Redesigning a Minibinder Against a Flavin Reductase Family Protein

The target is a flavin reductase family protein from Hyphomicrobiales, and the sequence here may be only one domain of it. Enzymes of this kind use reducing power from NAD(P)H to reduce flavins.

Target sequence: MPAASPALSSVPVAFDDAPLRAAMAEMPSAVTVITGWNTDGSPAGSTLSAVSSLSLDPPLMLACFHRDSRTLGALGVGRGFLIHVLAAGQDDLAAVFAGKGDKFAQVAWEKGLLGMPQLPGCQTVIACEVAAHLPGGDHVIVTGAVRDISHDAVRGVMLYHRRAFHALPQPREA

The binder is a 65-residue minibinder with three helices. Every structure and every outcome below comes from computation; nothing has been tested in an assay.

Starting binder sequence: SLYSSSDAEKEEVVLKNLLKNAKSEEDLVDQVEYFLRSFGGGSSNPEILKEEVKEVVKWIEENLR

The two are predicted to dock like this:
Amino acid sequence: MPAASPALSSVPVAFDDAPLRAAMAEMPSAVTVITGWNTDGSPAGSTLSAVSSLSLDPPLMLACFHRDSRTLGALGVGRGFLIHVLAAGQDDLAAVFAGKGDKFAQVAWEKGLLGMPQLPGCQTVIACEVAAHLPGGDHVIVTGAVRDISHDAVRGVMLYHRRAFHALPQPREA
Amino acid sequence: SLYSSSDAEKEEVVLKNLLKNAKSEEDLVDQVEYFLRSFGGGSSNPEILKEEVKEVVKWIEENLR
Repeated sequence: MPAASPALSSVPVAFDDAPLRAAMAEMPSAVTVITGWNTDGSPAGSTLSAVSSLSLDPPLMLACFHRDSRTLGALGVGRGFLIHVLAAGQDDLAAVFAGKGDKFAQVAWEKGLLGMPQLPGCQTVIACEVAAHLPGGDHVIVTGAVRDISHDAVRGVMLYHRRAFHALPQPREA
Repeated sequence: SLYSSSDAEKEEVVLKNLLKNAKSEEDLVDQVEYFLRSFGGGSSNPEILKEEVKEVVKWIEENLR
């Protein structure tokens, strides 16, 4: 008769993620707001710092959402979305989209690139079509095929570093 | 604590917005939890996250009222 399987606890042992979170806070990043349309036609959006270029050929971006993010519901494969790279001084915009509530009632917006909800005054807007969802642990990696780009005349970008928003100074003309 | 008062101070602009939009004390807790799970870098451990939520709410009540 085979030995009974060990009755070891299957309850996961919590790991201490504090050192990792501290290290991640040291990595400066751009501050973005990603927007799209919910399936019911209402606008969706979230502030993210986990956004990066991925590929030039084909042209791809990636964005990492916590699996519980409400904005993921707007990001089905094949759907459009915008990545807004926030300009220096857009702290309030970042704050609105980092929380819950009626975000789009609090801010100016209009239909913009790809007909997506677009926020004004951002440094750069990258319009994407969702290419894939990939597993990323407690996050989902969303890849976006780049379809259009708008560069704003506003100079200077917002940075996120050590859990704080900073303005990257506009360099003087060299 | 794992999410200290100095961390909350750095993110004050976000925490003011959460407080502004909260419809009740219960909604404020929900707003803070959502923020920590989505952007704010809260712990993936549910027990630690609950402690972090309490610390942030305490900071809000003490500093932003």

In the starting model, the site mixes a greasy patch with charged surroundings. Binder helix 1 lays V13, V14 and N17 along target residues D91, A95, V96 and F165, while D7 forms a salt bridge with target R163. On helix 2, F39 fills a pocket lined by target T47, L48, A98, Y160 and F165, D30 pairs with target K100, and R37 pairs with target D68. The loop after helix 2 brings S43 and S44 to target D17, and E52 on helix 3 pairs with target R21.

Each trial alters the best design so far, called the current lead.

Trial 1. The substitutions are F35->Y on helix 2 and I48->V on helix 3. With both present, the binder's hold on the target is predicted to stay about the same, so the current lead stands. F35 rests against target A98, and Y35 does too. Residue 48 touches target R21 only lightly, whether it is isoleucine or valine. Both replacements resemble the originals in size, which probably explains the small effect.

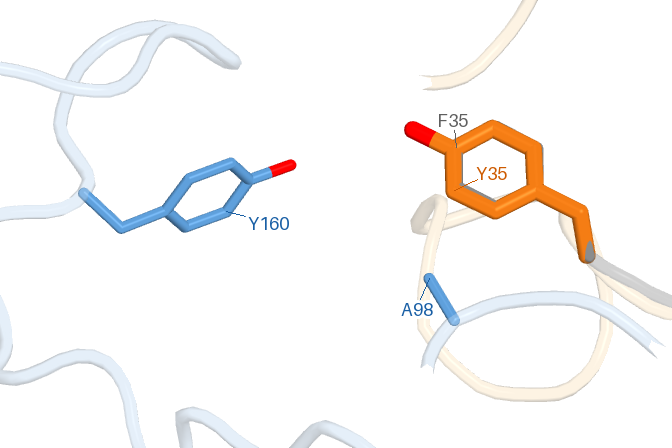
Close-up of F35->Y, with the old side chain in gray, the new one in orange, and target residues A98 and Y160 in blue. In every panel, a dashed line is a polar contact in that particular model; only those that persist from model to model count as bonds in the text.

Trial 2. The substitution is E11->Q, on helix 1. In silico, it should raise affinity for the target, and it becomes part of the current lead. E11 hydrogen-bonds to target Y160 and lies against target R163. Q11 instead uses its side chain to hydrogen-bond to the backbone of R163. Nearby, K10 gains contacts with target R162 and A164, while the backbone hydrogen bond from G40 to R163 disappears. A neutral amide that can bond to the target's backbone may suit this spot better than a charged acid.

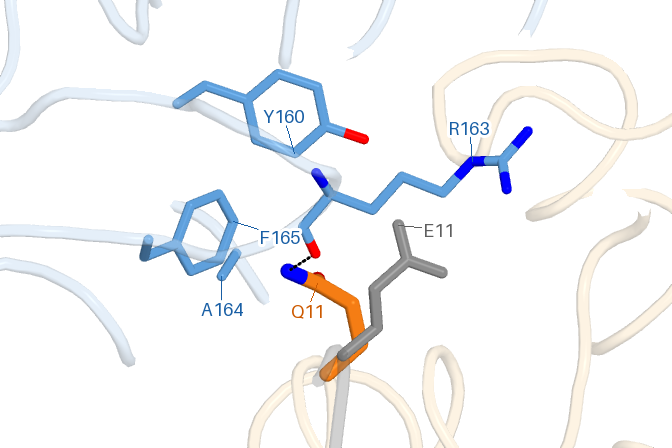
Close-up of E11->Q beside target residues Y160, R163, A164 and F165.

Trial 3. The substitutions are N17->Q on helix 1 and S38->M on helix 2. Predicted standing against the current lead: the pair outperforms it, and both changes are carried forward. Q17 keeps what N17 had, namely contact with target A95 and V96 and a hydrogen bond to target Q106. The larger change is at 38, where serine only grazes target A98 but methionine lies against target H66, D68 and S69. That added contact may help, though the pair was tried together and neither member can claim the gain.

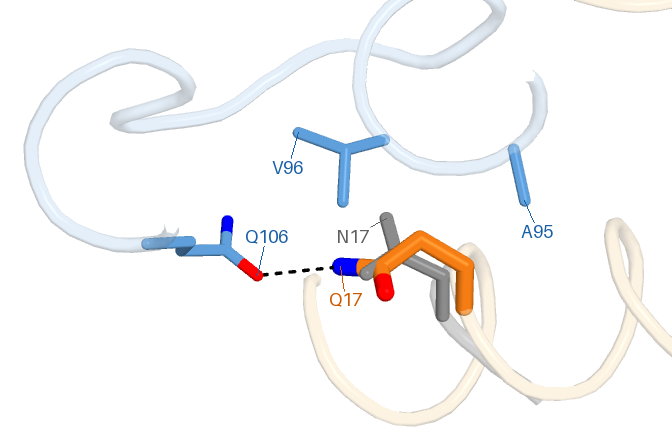
Close-up of N17->Q beside target residues A95, V96 and Q106.

Trial 4. The substitutions are Q17->M on helix 1 and S43->E in the loop after helix 2. Carrying them, the binder is probably a much weaker one than the current lead, so neither is kept. M17 still covers target A95 and V96 but loses the hydrogen bond to target Q106. E43 gains a salt bridge with target R21, yet it gives up S43's hydrogen bond to target D17 and sets a second negative charge near that acid. Repulsion there is a plausible cause, but the trial cannot separate it from the loss at 17.

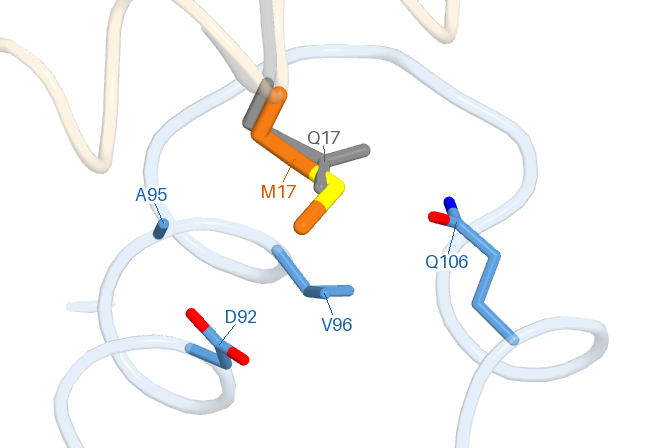
Close-up of Q17->M beside target residues D92, A95, V96 and Q106.

Trial 5. The substitutions are Y34->F and F39->L, both on helix 2. This variant looks like a worse binder than the current lead by prediction, and it is set aside. F34 keeps Y34's contacts with target G99 and K100. L39 stays against target T47 and Y160 but loses L48, S49 and F165. The smaller, non-aromatic side chain probably fills the pocket less well, although the paired change at 34 leaves some doubt.

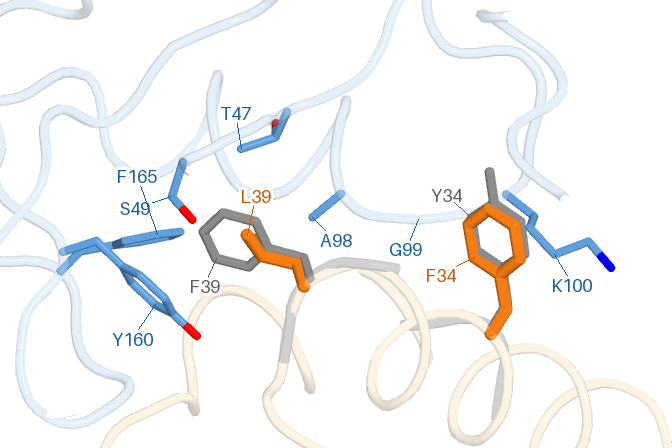
Close-up of Y34->F and F39->L beside target residues T47, S49, A98, G99, K100, Y160 and F165.

Trial 6. The substitution is K20->R, on helix 1. With it in place, the binder's predicted hold on the target is about the same, and the current lead is unchanged. K20 brushes target Q106, and R20 has no lasting contact at all. Both side chains are positively charged, and so slight a contact probably leaves little to lose.

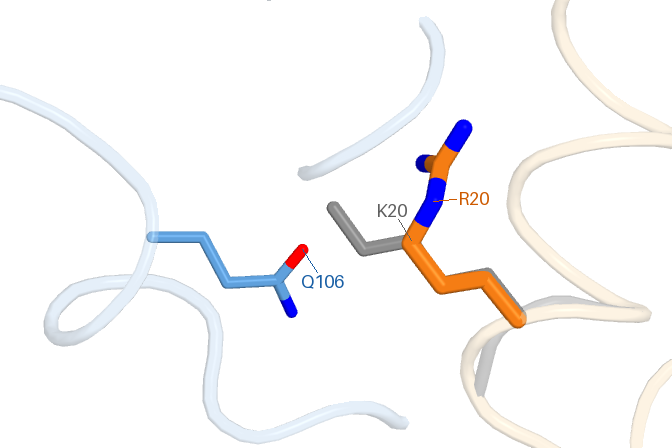
Close-up of K20->R beside target residue Q106.

Trial 7. The substitutions are Q31->E and M38->Y, both on helix 2. In silico, the pair should leave affinity for the target about where it was, and it is not adopted. E31 keeps Q31's contact with target K100 and its hydrogen bond to that residue's backbone. Y38 still covers target H66 and D68 but leaves S69, and the salt bridge between R37 and target D68 is lost. The contacts do not show why that loss costs so little.

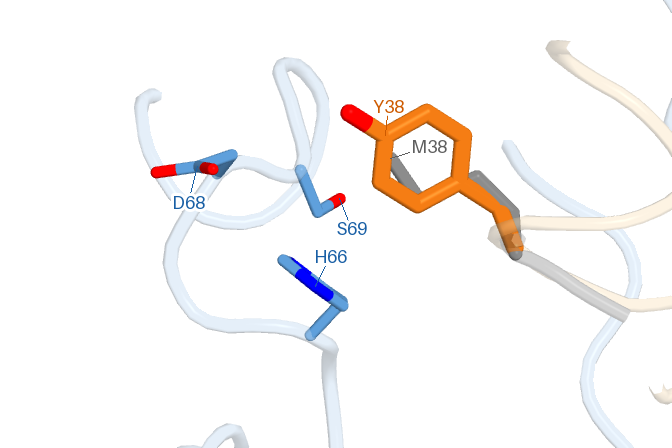
Close-up of M38->Y beside target residues H66, D68 and S69.

Trial 8. The substitution is K10->R, on helix 1. Predicted standing against the current lead: it matches it, near enough, and K10 stays. Both side chains rest against target A164, and R10 adds a hydrogen bond to the backbone of target R162. The positive charge is the same in both, which fits the small effect; the extra bond brings no visible benefit.

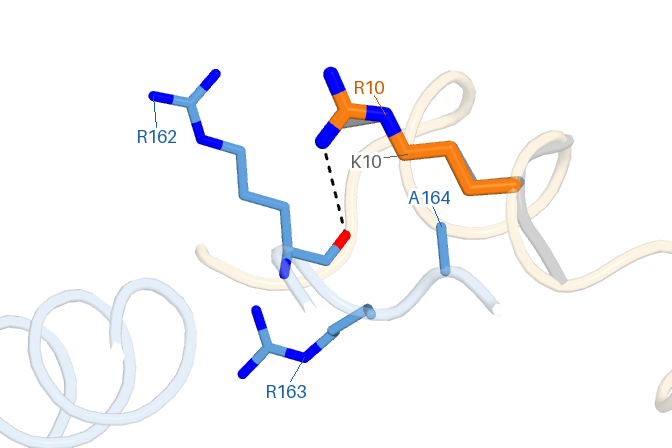
Close-up of K10->R beside target residues R162, R163 and A164.

Trial 9. The substitutions are Q31->E and F35->Y, both on helix 2. Carrying them, the binder is probably a stronger one than the current lead, and both are carried forward. E31 again keeps its contacts with target K100, now with a negative charge beside a positive one, which may help. Y35 touches target A98 more lightly than F35 did. Nearby, N21 trades a hydrogen bond to the backbone of K100 for contact with target G101. Each change was also part of an earlier pair that made little difference, so the gain belongs to the combination.

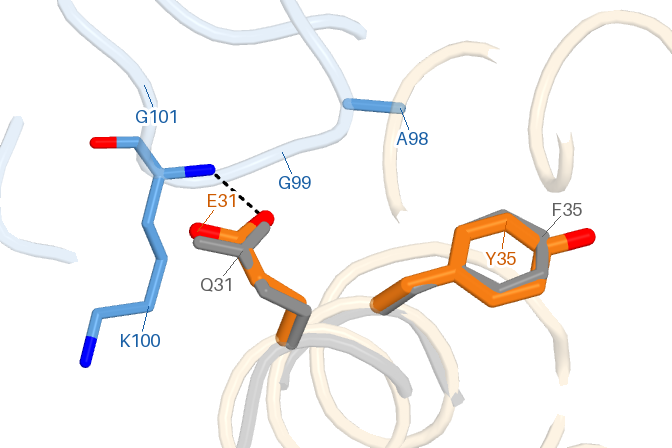
Close-up of Q31->E and F35->Y beside target residues A98, G99, K100 and G101.

Trial 10. The substitutions are Q11->K on helix 1 and F39->A on helix 2. This variant looks like a far worse binder than the current lead in the model, and it is dropped. K11 loses the hydrogen bond to the backbone of target R163, along with contact with R163 and F165, and it brings a positive charge close to an arginine. A39 no longer fills the pocket formed by target T47, L48, Y160 and F165. Either loss could matter, and the two cannot be separated here.

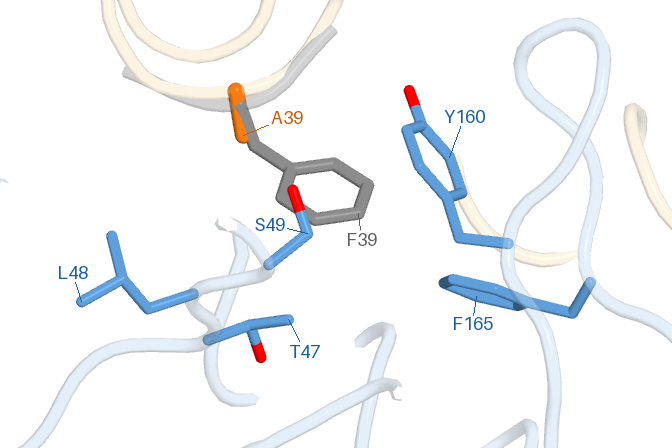
Close-up of F39->A beside target residues T47, L48, S49, Y160 and F165.

Trial 11. The substitutions are S1->T at the start of the chain and K10->P on helix 1. With both present, the binder's hold on the target is predicted to loosen, and the current lead stays. T1 loses S1's faint touch on target A18 and R21. P10 still meets target A164 but cannot make K10's hydrogen bond to the backbone of R162, and Y3 comes away from target R163. Proline fits poorly within a helix, so it is the likelier culprit, though not a proven one.

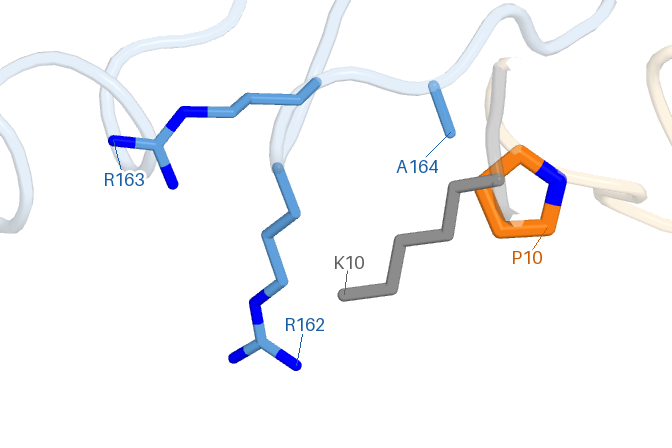
Close-up of K10->P beside target residues R162, R163 and A164.

Trial 12. The substitutions are N21->D on helix 1 and E52->R on helix 3. In silico, the pair should lower affinity for the target, and it is not kept. D21 stays against target G101 and gains a hydrogen bond to target Q106. R52 loses E52's salt bridge with target R21, and its charge now matches that arginine's. That reversal probably hurts, but the pairing hides how much.

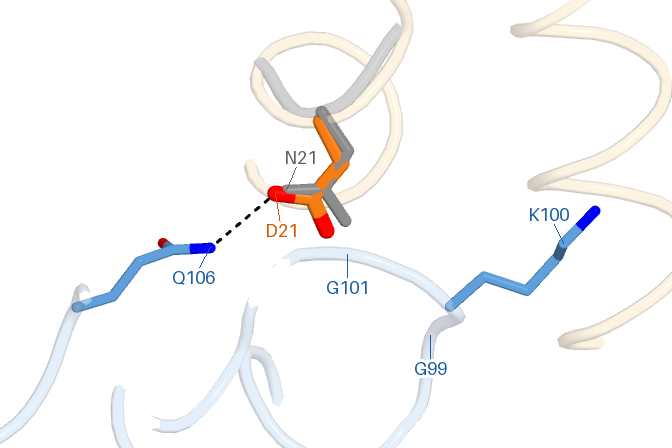
Close-up of N21->D beside target residues G99, K100, G101 and Q106.

Trial 13. The substitution is N21->K, on helix 1. Predicted standing against the current lead: it underperforms it, so N21 remains. K21 keeps contact with target G101 and adds hydrogen bonds to the backbone of target V96 and G101, while Q11 loses its bond to the backbone of R163. On local contacts alone this looks like a gain, so they do not explain the result.

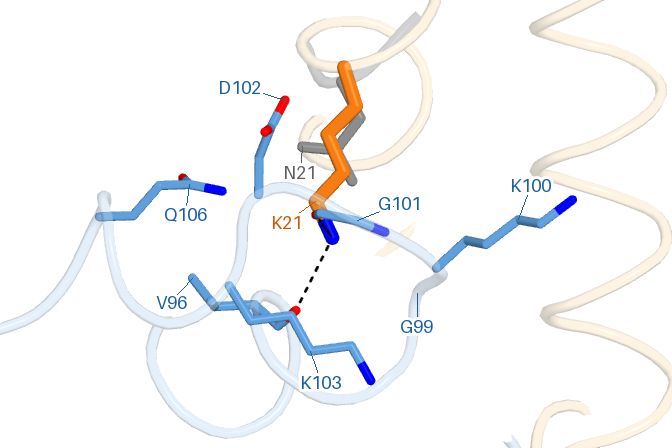
Close-up of N21->K beside target residues V96, G99, K100, G101, D102, K103 and Q106.

Trial 14. The substitutions are K10->Y on helix 1 and G41->Q in the loop after helix 2. Carrying them, the binder is probably a weaker one than the current lead, and neither is adopted. Y10 keeps target A164 but loses the hydrogen bond to the backbone of R162. The backbone of Q41 still bonds to target R21 but no longer to R163, and Q11 loses its R163 bond as well. Weaker anchoring around R163 may be the reason, with no way to divide the blame.

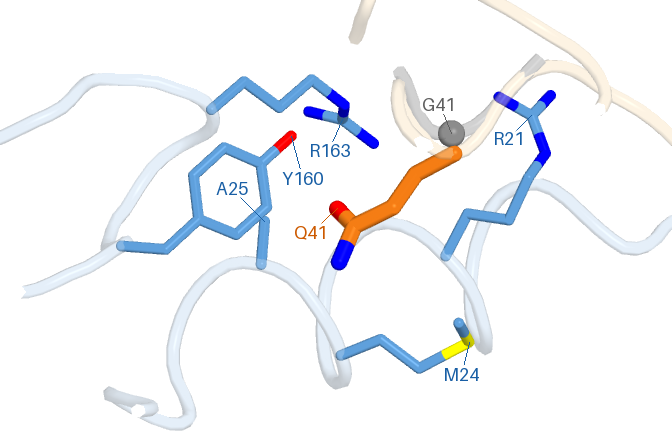
Close-up of G41->Q beside target residues R21, M24, A25, Y160 and R163.

Trial 15. The substitution is M38->N, on helix 2. This variant looks like neither a clearly better nor a clearly worse binder than the current lead by prediction, and M38 is retained. M38 lies against target H66, D68 and S69, whereas N38 only skims them and T47. R37 gains contact with H66, which may make up part of the difference.

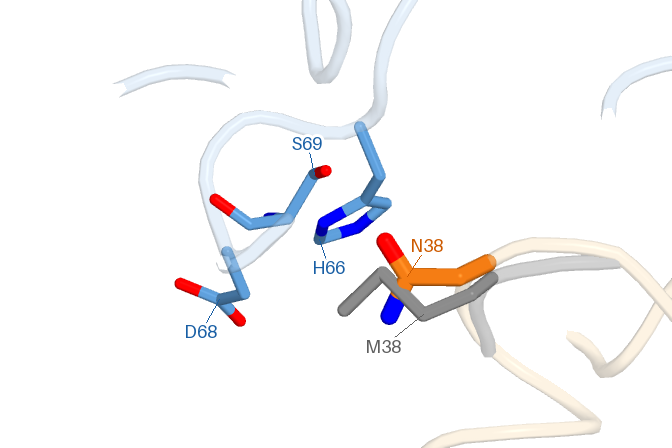
Close-up of M38->N beside target residues H66, D68 and S69.

Trial 16. The substitutions are R37->H on helix 2 and S43->E in the following loop. With both present, the binder's hold on the target is predicted to loosen greatly, and the current lead stands. H37 gives up R37's salt bridge with target D68 for contact and a hydrogen bond with target H66. E43 again pairs with target R21 while crowding D17 with like charge. Both changes disturb the charge pairing, so the cause may be shared.

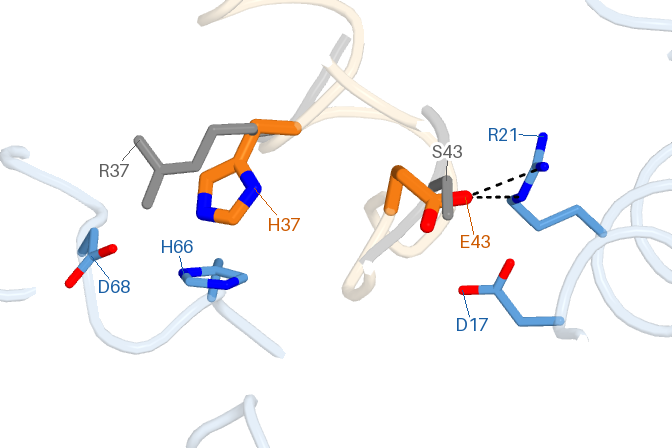
Close-up of R37->H and S43->E beside target residues D17, R21, H66 and D68.

Trial 17. The substitutions are V13->A and K20->Q, both on helix 1. In silico, the pair should lower affinity for the target, and it is not kept. V13 covers target D91, D92 and F165; A13 barely reaches A95. Q20 grazes target Q106 just as K20 does. The smaller side chain at 13 is therefore the likelier cause, though the trial does not isolate it.

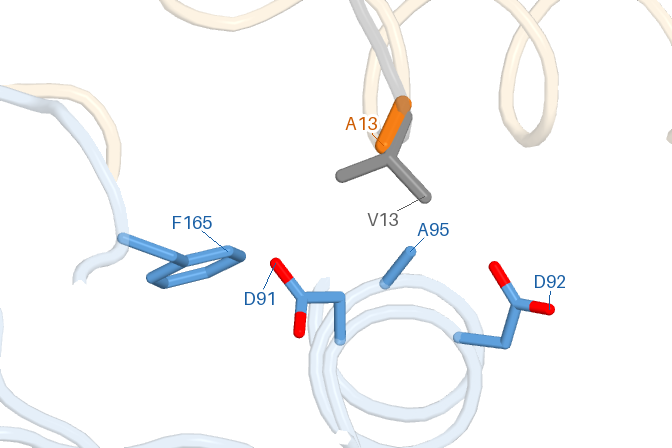
Close-up of V13->A beside target residues D91, D92, A95 and F165.

The best design overall is the one from trial 9. It carries E11->Q, N17->Q, S38->M, Q31->E and F35->Y, and it is predicted to bind far better than the starting design.

Final binder sequence: SLYSSSDAEKQEVVLKQLLKNAKSEEDLVDEVEYYLRMFGGGSSNPEILKEEVKEVVKWIEENLR

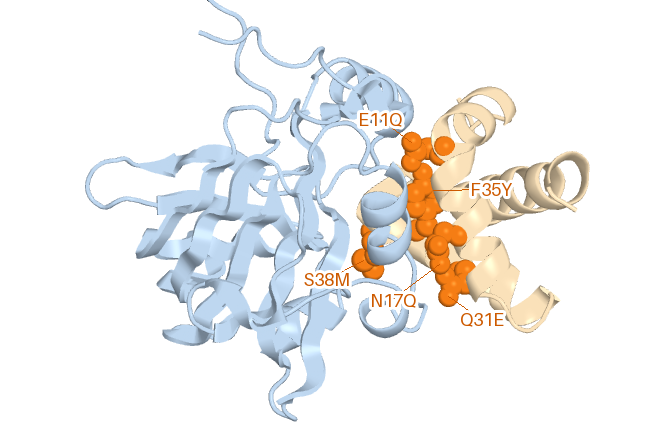
The whole final complex, with the target in pale blue, the binder in pale orange, and the side chains that differ from the start as orange spheres.

What does this target want from a binder? The predictions favor a large aromatic side chain at 39, in the pocket formed by target T47, L48, Y160 and F165: leucine and alanine both sat in weaker variants, though each had a partner. They also favor valine over alanine at 13, with similar doubt. At 11, glutamine is the best supported choice, since it improved the design on its own; lysine there appeared only in a much weaker pair.

Charge deserves equal care. The models favor keeping acids opposite target R21 and K100, as E52 and D30 are, and a small polar serine at 43 near target D17. Glutamate at 43 appeared in two much weaker pairs, despite gaining a salt bridge with R21 each time. R37 opposite target D68 is worth keeping, but its value is less certain, because one variant lost that salt bridge at little cost.

Some positions are more forgiving. Position 10 accepts lysine or arginine, while proline and tyrosine came with losses in pairs. Position 38 tolerates methionine, tyrosine or asparagine, so wide contact there seems helpful at most. Position 20 accepts arginine. At 21, asparagine is the safer choice: lysine alone weakened the design despite adding hydrogen bonds, a reminder that more contacts need not mean a better predicted binder.